# Fitting an antibody Fv to a KTSC domain

This site posed a mixed chemical problem. Lysines offered charge, serines and glutamines offered hydrogen bonds, and between them lay small nonpolar side chains and a phenylalanine, spread over helices and loops. The target was a KTSC domain-containing protein from Paracoccaceae, possibly just one domain of it.

Target: MPEVKSKMFSHVDYENGTLKVTMHGGKVYHHDGVPEATYKSLLASPSVGQFYNGQIKTKHPHRKNT

Starting Fv: VH: EVQLVESGGGLVQPGGSLRLSCAASGFDIDDASIHWVRKAPGKGLEWVARIIPVIDDTRYADSVKGRFTISADTSKNTAYLQMNSLRAEDTAVYYCSRYQYIGGELGNYWGQGTLVTVSS VL: DIQMTQSPSSLSASVGDRVTITCRASQDISSDLAWYQEKPGKAPKLLIYSADYLASGVPSRFSGSRSGTDFTLTISSLQPEDFATYYCQQYYNDPLTFGQGTKVEIK

This is the structural model for those sequences.
């Protein structure tokens, strides 16, 4: 599980079109339907928090009750 | 080992063109963003442009928009800055830099820079 | 564009001094701020990212802090190799703007 040194995430995982983000408080969100190129772009972004909020959170809403 | 090597700088007349190269080794540019930053004589650092090669997403500073084009050739692991309609104020050392937040820190590796002089 | 106002423009200090440099962002940038060290003839070197995370291989005398849109770089005990120009950079939104720099000189 890749570590992400940001103020927002502790970890980010990707498998079969699902992005899993783990917050520093331990909360986990699963986002389905995320293209691999979008995941790679998140990892390439200088501001992972801004990318997540603008490109993932709004376009690929997380599952409820995960 | 991560390395970035700039090349292509030189002396050019106003209105001329020049293409800078940023050859990367030790990482795949398709996993990162590649940025150009310049330092003009007697001035501070100025961000110029960046590309996220995996999605071919580009951004430019207003001072160069319409004149400069950033691109990448992932098969050569190299980014480029095509500079057209050059002006005296474009005279600077141009650095390429990798920004990557994943796999560790906000990894920020810079090349040695290449000098562009725009003068009659 | 997000403007980064860096102060002071220059300062003179002696080895062993505590040095502080500040940057103010023109809007909220969260903690998406880096500090760089630049020496003549060399590329900038990352010191601090995410406002207060120390970059790998950087001595612990360097530290960063954030209070709202005000950011501070502190060198707790200045060493001879620390005489350089320092820049802050926000990476919250494109364009990724720098402060104007602070030159730290030998007194």
């Amino acid at each position: 599980m890749p570590e992400v040194k940001s103020k927002m995430f502790s970890h980010v995982d990707y498998e079969n079109g699902t992005l899993k983000v783990t917050m520093h408080g331990g909360k986990v969100y699963h986002h389905d339907g995320v293209p691999e190129a979008t995941y790679k772009s998140l990892l390439a972004s200088p501001s992972v928090g801004q990318f997540y909020n603008g490109q993932i959170k709004t376009k690929h809403p997380h599952r409820k009750n995960t | 080992e991560v390395q970035l090597v700039e090349s292509g700088g030189g002396l050019v007349q106003p209105g001329g063109s020049l293409r800078l190269s940023c050859a990367a080794s030790g990482f795949d540019i398709d996993d990162a963003s590649i940025h150009w930053v310049r330092k003009a004589p007697g001035k501070g650092l100025e961000w110029v442009a960046r590309i996220i090669p995996v999605i071919d997403d580009t951004r430019y500073a207003d001072s160069v928009k319409g004149r400069f084009t950033i691109s990448a050739d992932t098969s050569k692991n190299t980014a480029y800055l095509q500079m057209n309609s050059l002006r005296a104020e474009d005279t600077a050392v141009y650095y390429c830099s990798r920004y990557q937040y994943i796999g560790g820190e906000l990894g920020n590796y810079w090349g040695q820079g290449t000098l562009v002089t725009v003068s009659s | 564009d997000i403007q980064m106002t860096q102060s002071p423009s220059s300062l003179s200090a002696s080895v062993g001094d505590r040095v502080t440099i500040t940057c103010r962002a023109s809007q909220d940038i969260s903690s998406d701020l880096a500090w760089y060290q630049e020496k003549p003839g060399k590329a900038p070197k990352l010191l601090i990212y995410s406002a207060d995370y120390l970059a790998s291989g950087v001595p612990s005398r360097f530290s960063g802090s954030r209070s709202g849109t005000d950011f501070t770089l502190t060198i707790s005990s200045l060493q001879p190799e620390d005489f350089a120009t320092y820049y802050c950079q926000q990476y919250y939104n494109d364009p990724l703007t720098f402060g104007q720099g602070t030159k730290v000189e030998i007194k």

Nothing was measured at the bench, so all structures and outcomes here are computed predictions. Binder residues carry HC (heavy chain) or LC (light chain), unprefixed residues belong to the target, and numbering is sequential along each chain. The starting Fv served as the first lead.

## LC D32H and LC S50Y

This candidate was predicted to be harmful. LC D32 had hydrogen-bonded to S47, while LC S50 only grazed K5, S6 and K7. Two rings may have crowded these loops, but no reliable binding geometry emerged to check that.

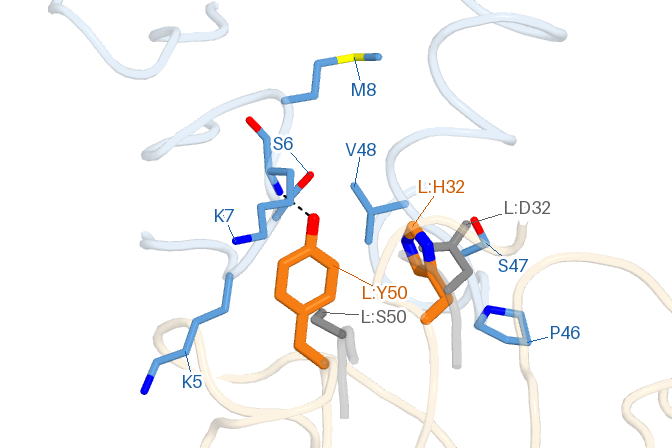
LC S50Y and LC D32H near target K5 to M8 and P46 to V48, with old side chains gray, new ones orange and target residues blue. Each close-up shows one of several predicted models, with close polar atoms joined by dashes; the text counts only contacts that most of the models share.

## HC S33W, LC Y91L and LC L96I

Together these gave a predicted loss. HC S33 had hydrogen-bonded to the A44 backbone, LC Y91 had rested against P46 and S47, and LC L96 had brushed P46. Tryptophan cannot reproduce serine's short hydroxyl contact, making it a suspect, though the complex was too uncertain to assign blame.

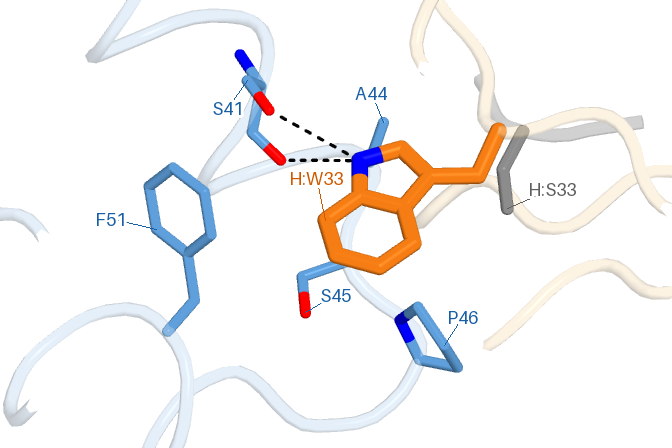
HC S33W beside target S41, A44, S45, P46 and F51.

## HC D30S and LC Y53I

This pair was predicted to be harmless but no help, so the current lead stayed. HC position 30 only skimmed K40 with either side chain. LC Y53 had covered K5, S6 and K7, whereas isoleucine reached just K5. The contacts did not explain why that smaller footprint had no evident cost.

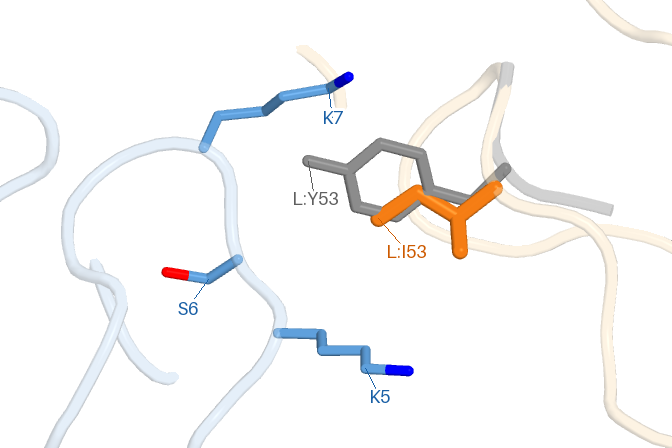
LC Y53I with target K5, S6 and K7.

## HC Y101Q and LC D52W

A predicted loss followed these changes. HC Y101 had leaned on V4 and V48, and LC D52 had formed a salt bridge with K7. Giving up both a ring against valines and a charge pair could account for it, although the candidate could not be placed with confidence.

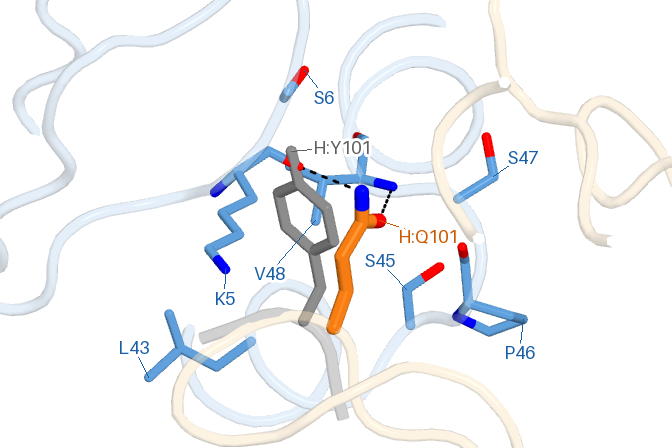
HC Y101Q among target K5, S6, L43 and S45 to V48.

## HC I52Y and HC Y99F

These changes were predicted to be helpful, and the candidate became the current lead. In CDR-H2, HC I52 had touched S41, while the tyrosine reached A44, S45 and F51. HC F99 kept the contact with P46, HC Q100 newly met A44, and HC L106 met P46. The broader aromatic surface at HC position 52 is a plausible cause, but it was not tested alone.

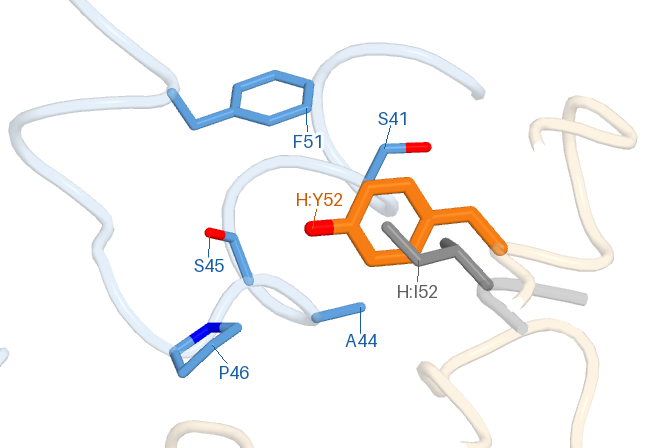
HC I52Y facing target S41, A44, S45, P46 and F51.

## HC Y52D, HC G104L and LC Y92E

The result was a large predicted loss, with no dependable model of the complex. Aspartate replaced the ring against A44, S45 and F51. HC G104 had made a backbone hydrogen bond with K5, which leucine's tighter conformational limits might disturb. LC Y92 had lain against Q50 and bonded to it through the backbone. Any of the three could have mattered.

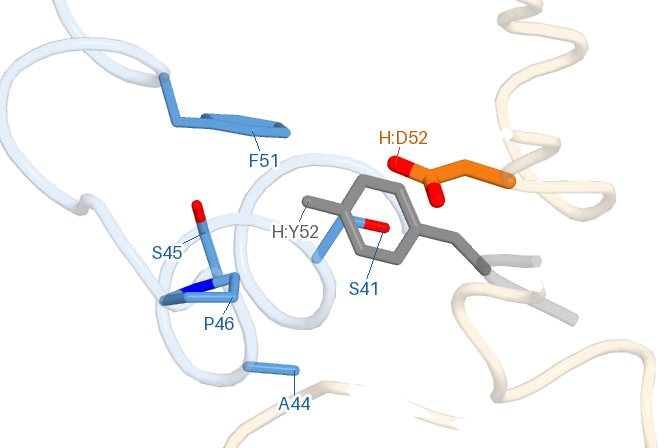
HC Y52D with target S41, A44, S45, P46 and F51.

## HC S33Y, HC F99S and LC S50P

This combination was predicted to be very harmful. HC S33 had fitted against A44 and bonded to its backbone, HC F99 had covered P46, and LC S50 had touched K7. The new arrangement was unresolved, but the changes added bulk at a close contact, removed a ring from the proline and constrained CDR-L2.

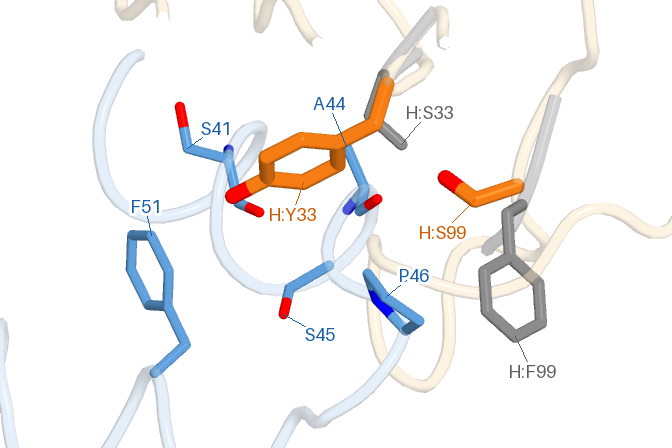
HC S33Y and HC F99S near target S41, A44, S45, P46 and F51, with the variant laid onto the earlier design's pose.

## HC Y52E and LC S31D

Here the predicted loss was large, and the binding mode uncertain. LC S31 had sat against K7, so an acid there might look attractive. Any benefit was possibly outweighed by HC E52, which would put a charge where tyrosine had met the nonpolar A44 and F51.

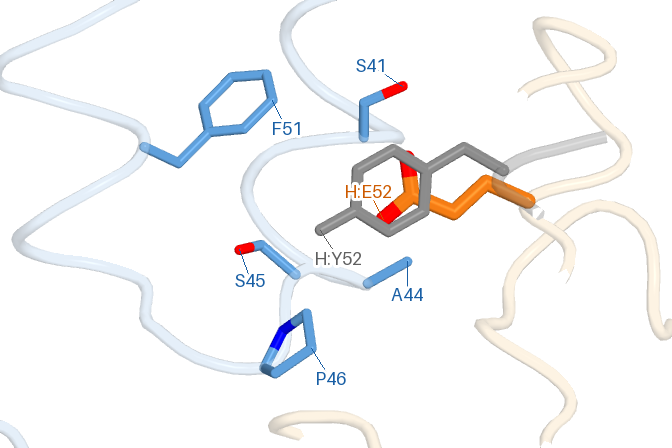
HC Y52E next to target S41, A44, S45, P46 and F51.

## HC F99D and LC Y91F

Strong harm was predicted for this pair, which yielded no trustworthy pose. Both original rings had contacted P46, and LC Y91 also touched S47. The LC change removed only a hydroxyl, so the likelier culprit was the carboxylate introduced beside the proline ring.

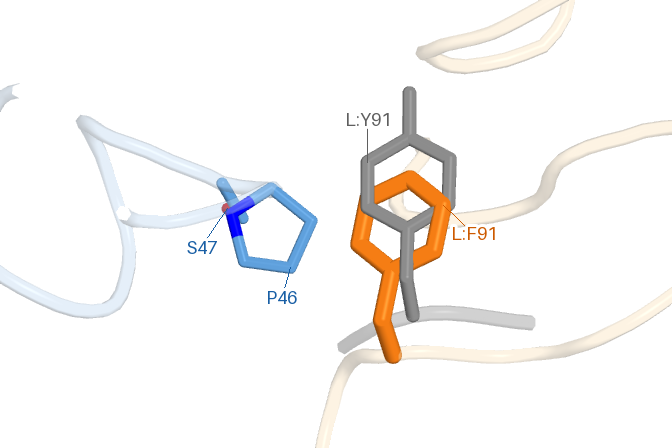
LC Y91F alongside target P46 and S47.

## HC Y52L, HC Y101N and LC Y91L

This candidate came out as a predicted loss. HC L52 touched only S41, giving up A44, S45 and F51. HC Y101 had contacted V4, K5 and V48 and bonded to the K5 backbone. Asparagine instead lay against L43 and V48, bonding to the L43 and S45 backbones. LC L91 kept P46 but not S47.

New contacts appeared elsewhere with L43, K5 and P46, but the hydrogen bonds from HC S33 to A44 and HC G104 to K5 disappeared, perhaps cancelling their value.

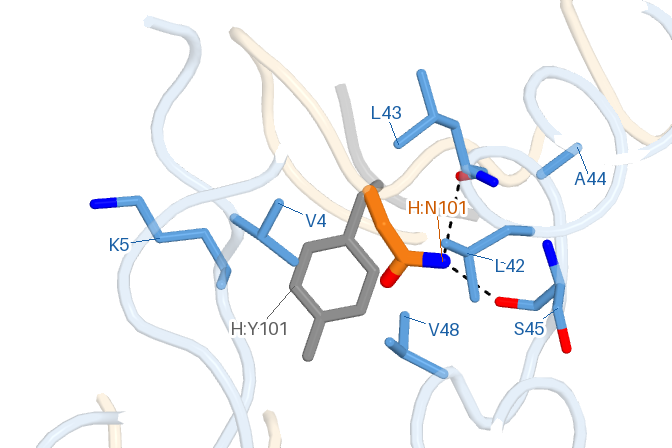
HC Y101N amid target V4, K5, L42 to S45 and V48.

## HC Y101H and LC Y91L

A predicted gain made this candidate the current lead. HC H101 traded the tyrosine's V4 and K5 contacts for packing with L43 and hydrogen bonds to the L43 and S45 backbones, while retaining V48. LC L91 again touched only P46. HC Y52 added S41, HC E105 formed a salt bridge with K5, and LC Y53 bonded to the S6 backbone, although HC Q100 left A44 and LC S50 left K7.

The previous candidate shared LC Y91L, so the difference lay in keeping HC Y52, in histidine rather than asparagine at HC position 101, or both.

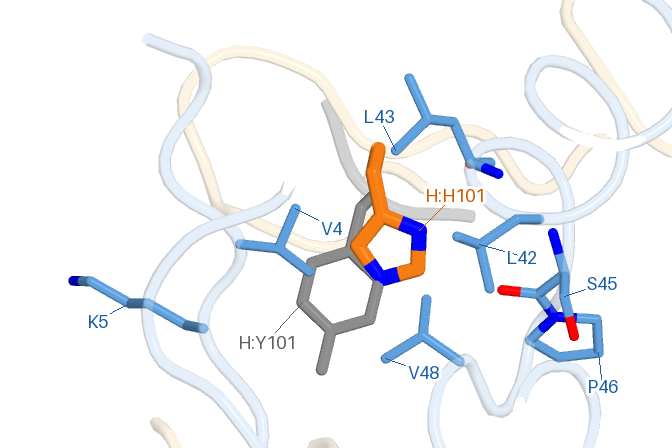
HC Y101H with target V4, K5, L42, L43, S45, P46 and V48.

## HC D31E, LC D32N and LC L91A

Despite two conservative swaps, this set was predicted to be very harmful. HC D31 had paired with K40, LC D32 had bonded to S47, and LC L91 had covered P46. Altered reach, lost charge and a smaller nonpolar surface were all possible causes, and no credible pose was available to separate them.

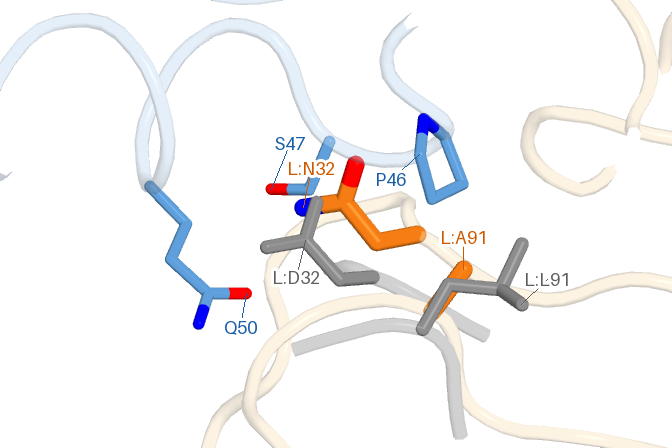
LC L91A and LC D32N near target P46, S47 and Q50.

## HC V54A, HC F99Y and HC I102E

The trio was predicted to be helpful and was carried forward as the current lead. HC A54 kept A37 but released K40, and HC D30 gained a salt bridge with that lysine. HC I55 added S41 and F51, suggesting that the smaller neighbor let CDR-H2 settle differently.

The restored HC Y99 still met P46, and HC position 102 had no consistent target contact before or after, so contacts revealed little about those changes. Hydrogen bonds from HC H101 to S45 and LC N93 to Q50 were lost.

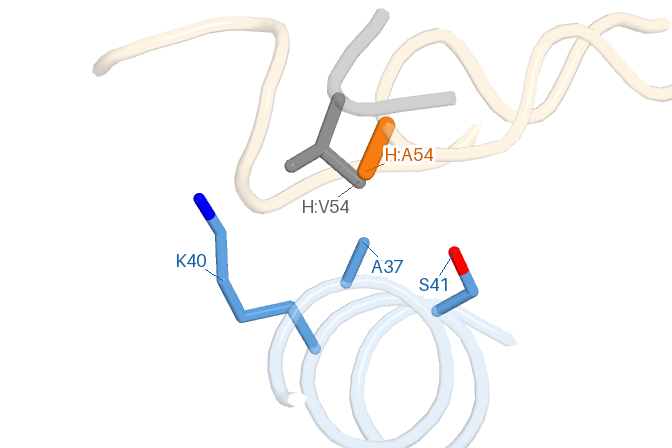
HC V54A beside target A37, K40 and S41.

## HC Y99I and LC Y53N

These produced a large predicted loss. HC I99 only grazed A44 and P46, where tyrosine had sat firmly on the proline. LC Y53 had spanned K5 to K7 and bonded to the S6 backbone, but asparagine scarcely reached K5. HC S33 and HC Y52 also lost packing with A44, and HC H101 lost its backbone-to-backbone bond with L43. Fresh contacts with A44, P46 and Q50 apparently could not compensate.

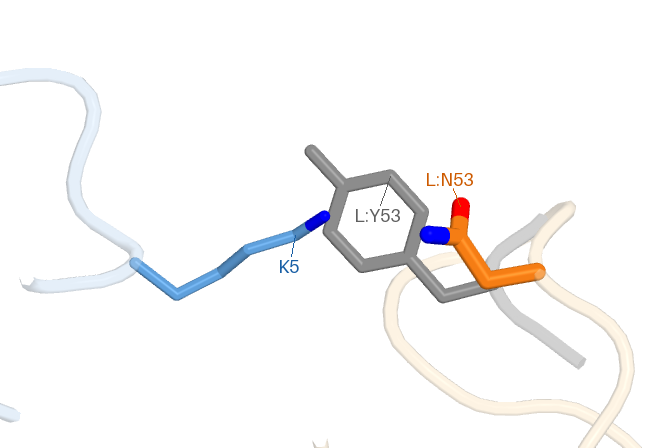
LC Y53N and target K5, with the old binder laid onto the new pose.

## HC S33L and LC Y92L

The prediction for this pair was strongly harmful. HC L33 lost serine's bond to the A44 backbone and only brushed A44 and P46. LC L92 lost the backbone bond and nearly all contact with Q50. HC Y52 also let go of A44 and S45, and the HC D30 salt bridge broke. New contacts from HC D31 and HC H101 accompanied what looked like a wider shift in fit.

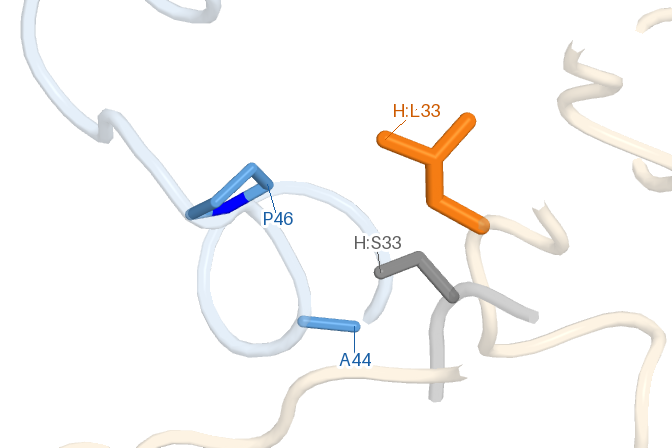
HC S33L near target A44 and P46.

## What the predictions favor at this site

The best design carried HC I52Y, HC V54A, HC Y101H, HC I102E and LC Y91L. It showed a large predicted gain over the start, with a confidently modelled interface.

Final Fv: VH: EVQLVESGGGLVQPGGSLRLSCAASGFDIDDASIHWVRKAPGKGLEWVARIYPAIDDTRYADSVKGRFTISADTSKNTAYLQMNSLRAEDTAVYYCSRYQHEGGELGNYWGQGTLVTVSS VL: DIQMTQSPSSLSASVGDRVTITCRASQDISSDLAWYQEKPGKAPKLLIYSADYLASGVPSRFSGSRSGTDFTLTISSLQPEDFATYYCQQLYNDPLTFGQGTKVEIK

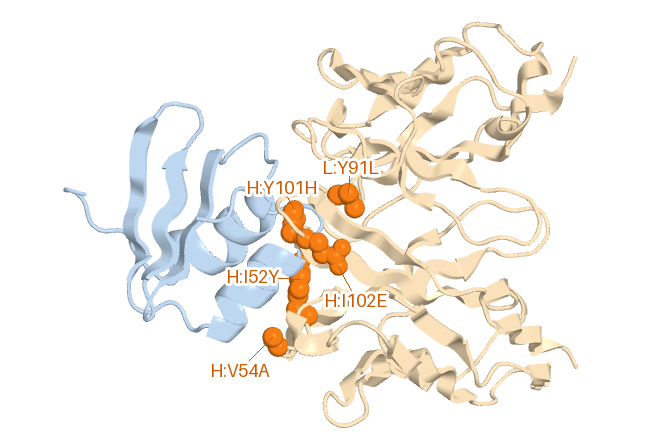
The whole final complex, with the target pale blue, the binder pale orange and side chains that differ from the start as orange spheres.

Changes were always tested in groups, so these preferences are inferences. The predictions favored nonpolar cover around A44, P46 and F51: tyrosine at HC 52, tyrosine or phenylalanine at HC 99, and leucine at LC 91, where tyrosine also served. Small HC A54 and nonpolar HC I55 suited A37.

Hydrogen bonds positioned that core, with HC S33 and HC H101 meeting the A44 and L43 backbones, HC G104 the K5 backbone, LC D32 meeting S47 and LC Y92 meeting Q50. Acids belonged at the lysines: HC D30 and HC D31 at K40, HC E105 at K5 and LC D52 at K7. LC Y53 covered that last loop, though isoleucine appeared tolerable.

The predictions argued against bulk at HC 33, acids at HC 52, non-aromatic residues at HC 99, and replacing LC D32 or LC Y92, since every candidate with such a change fared worse.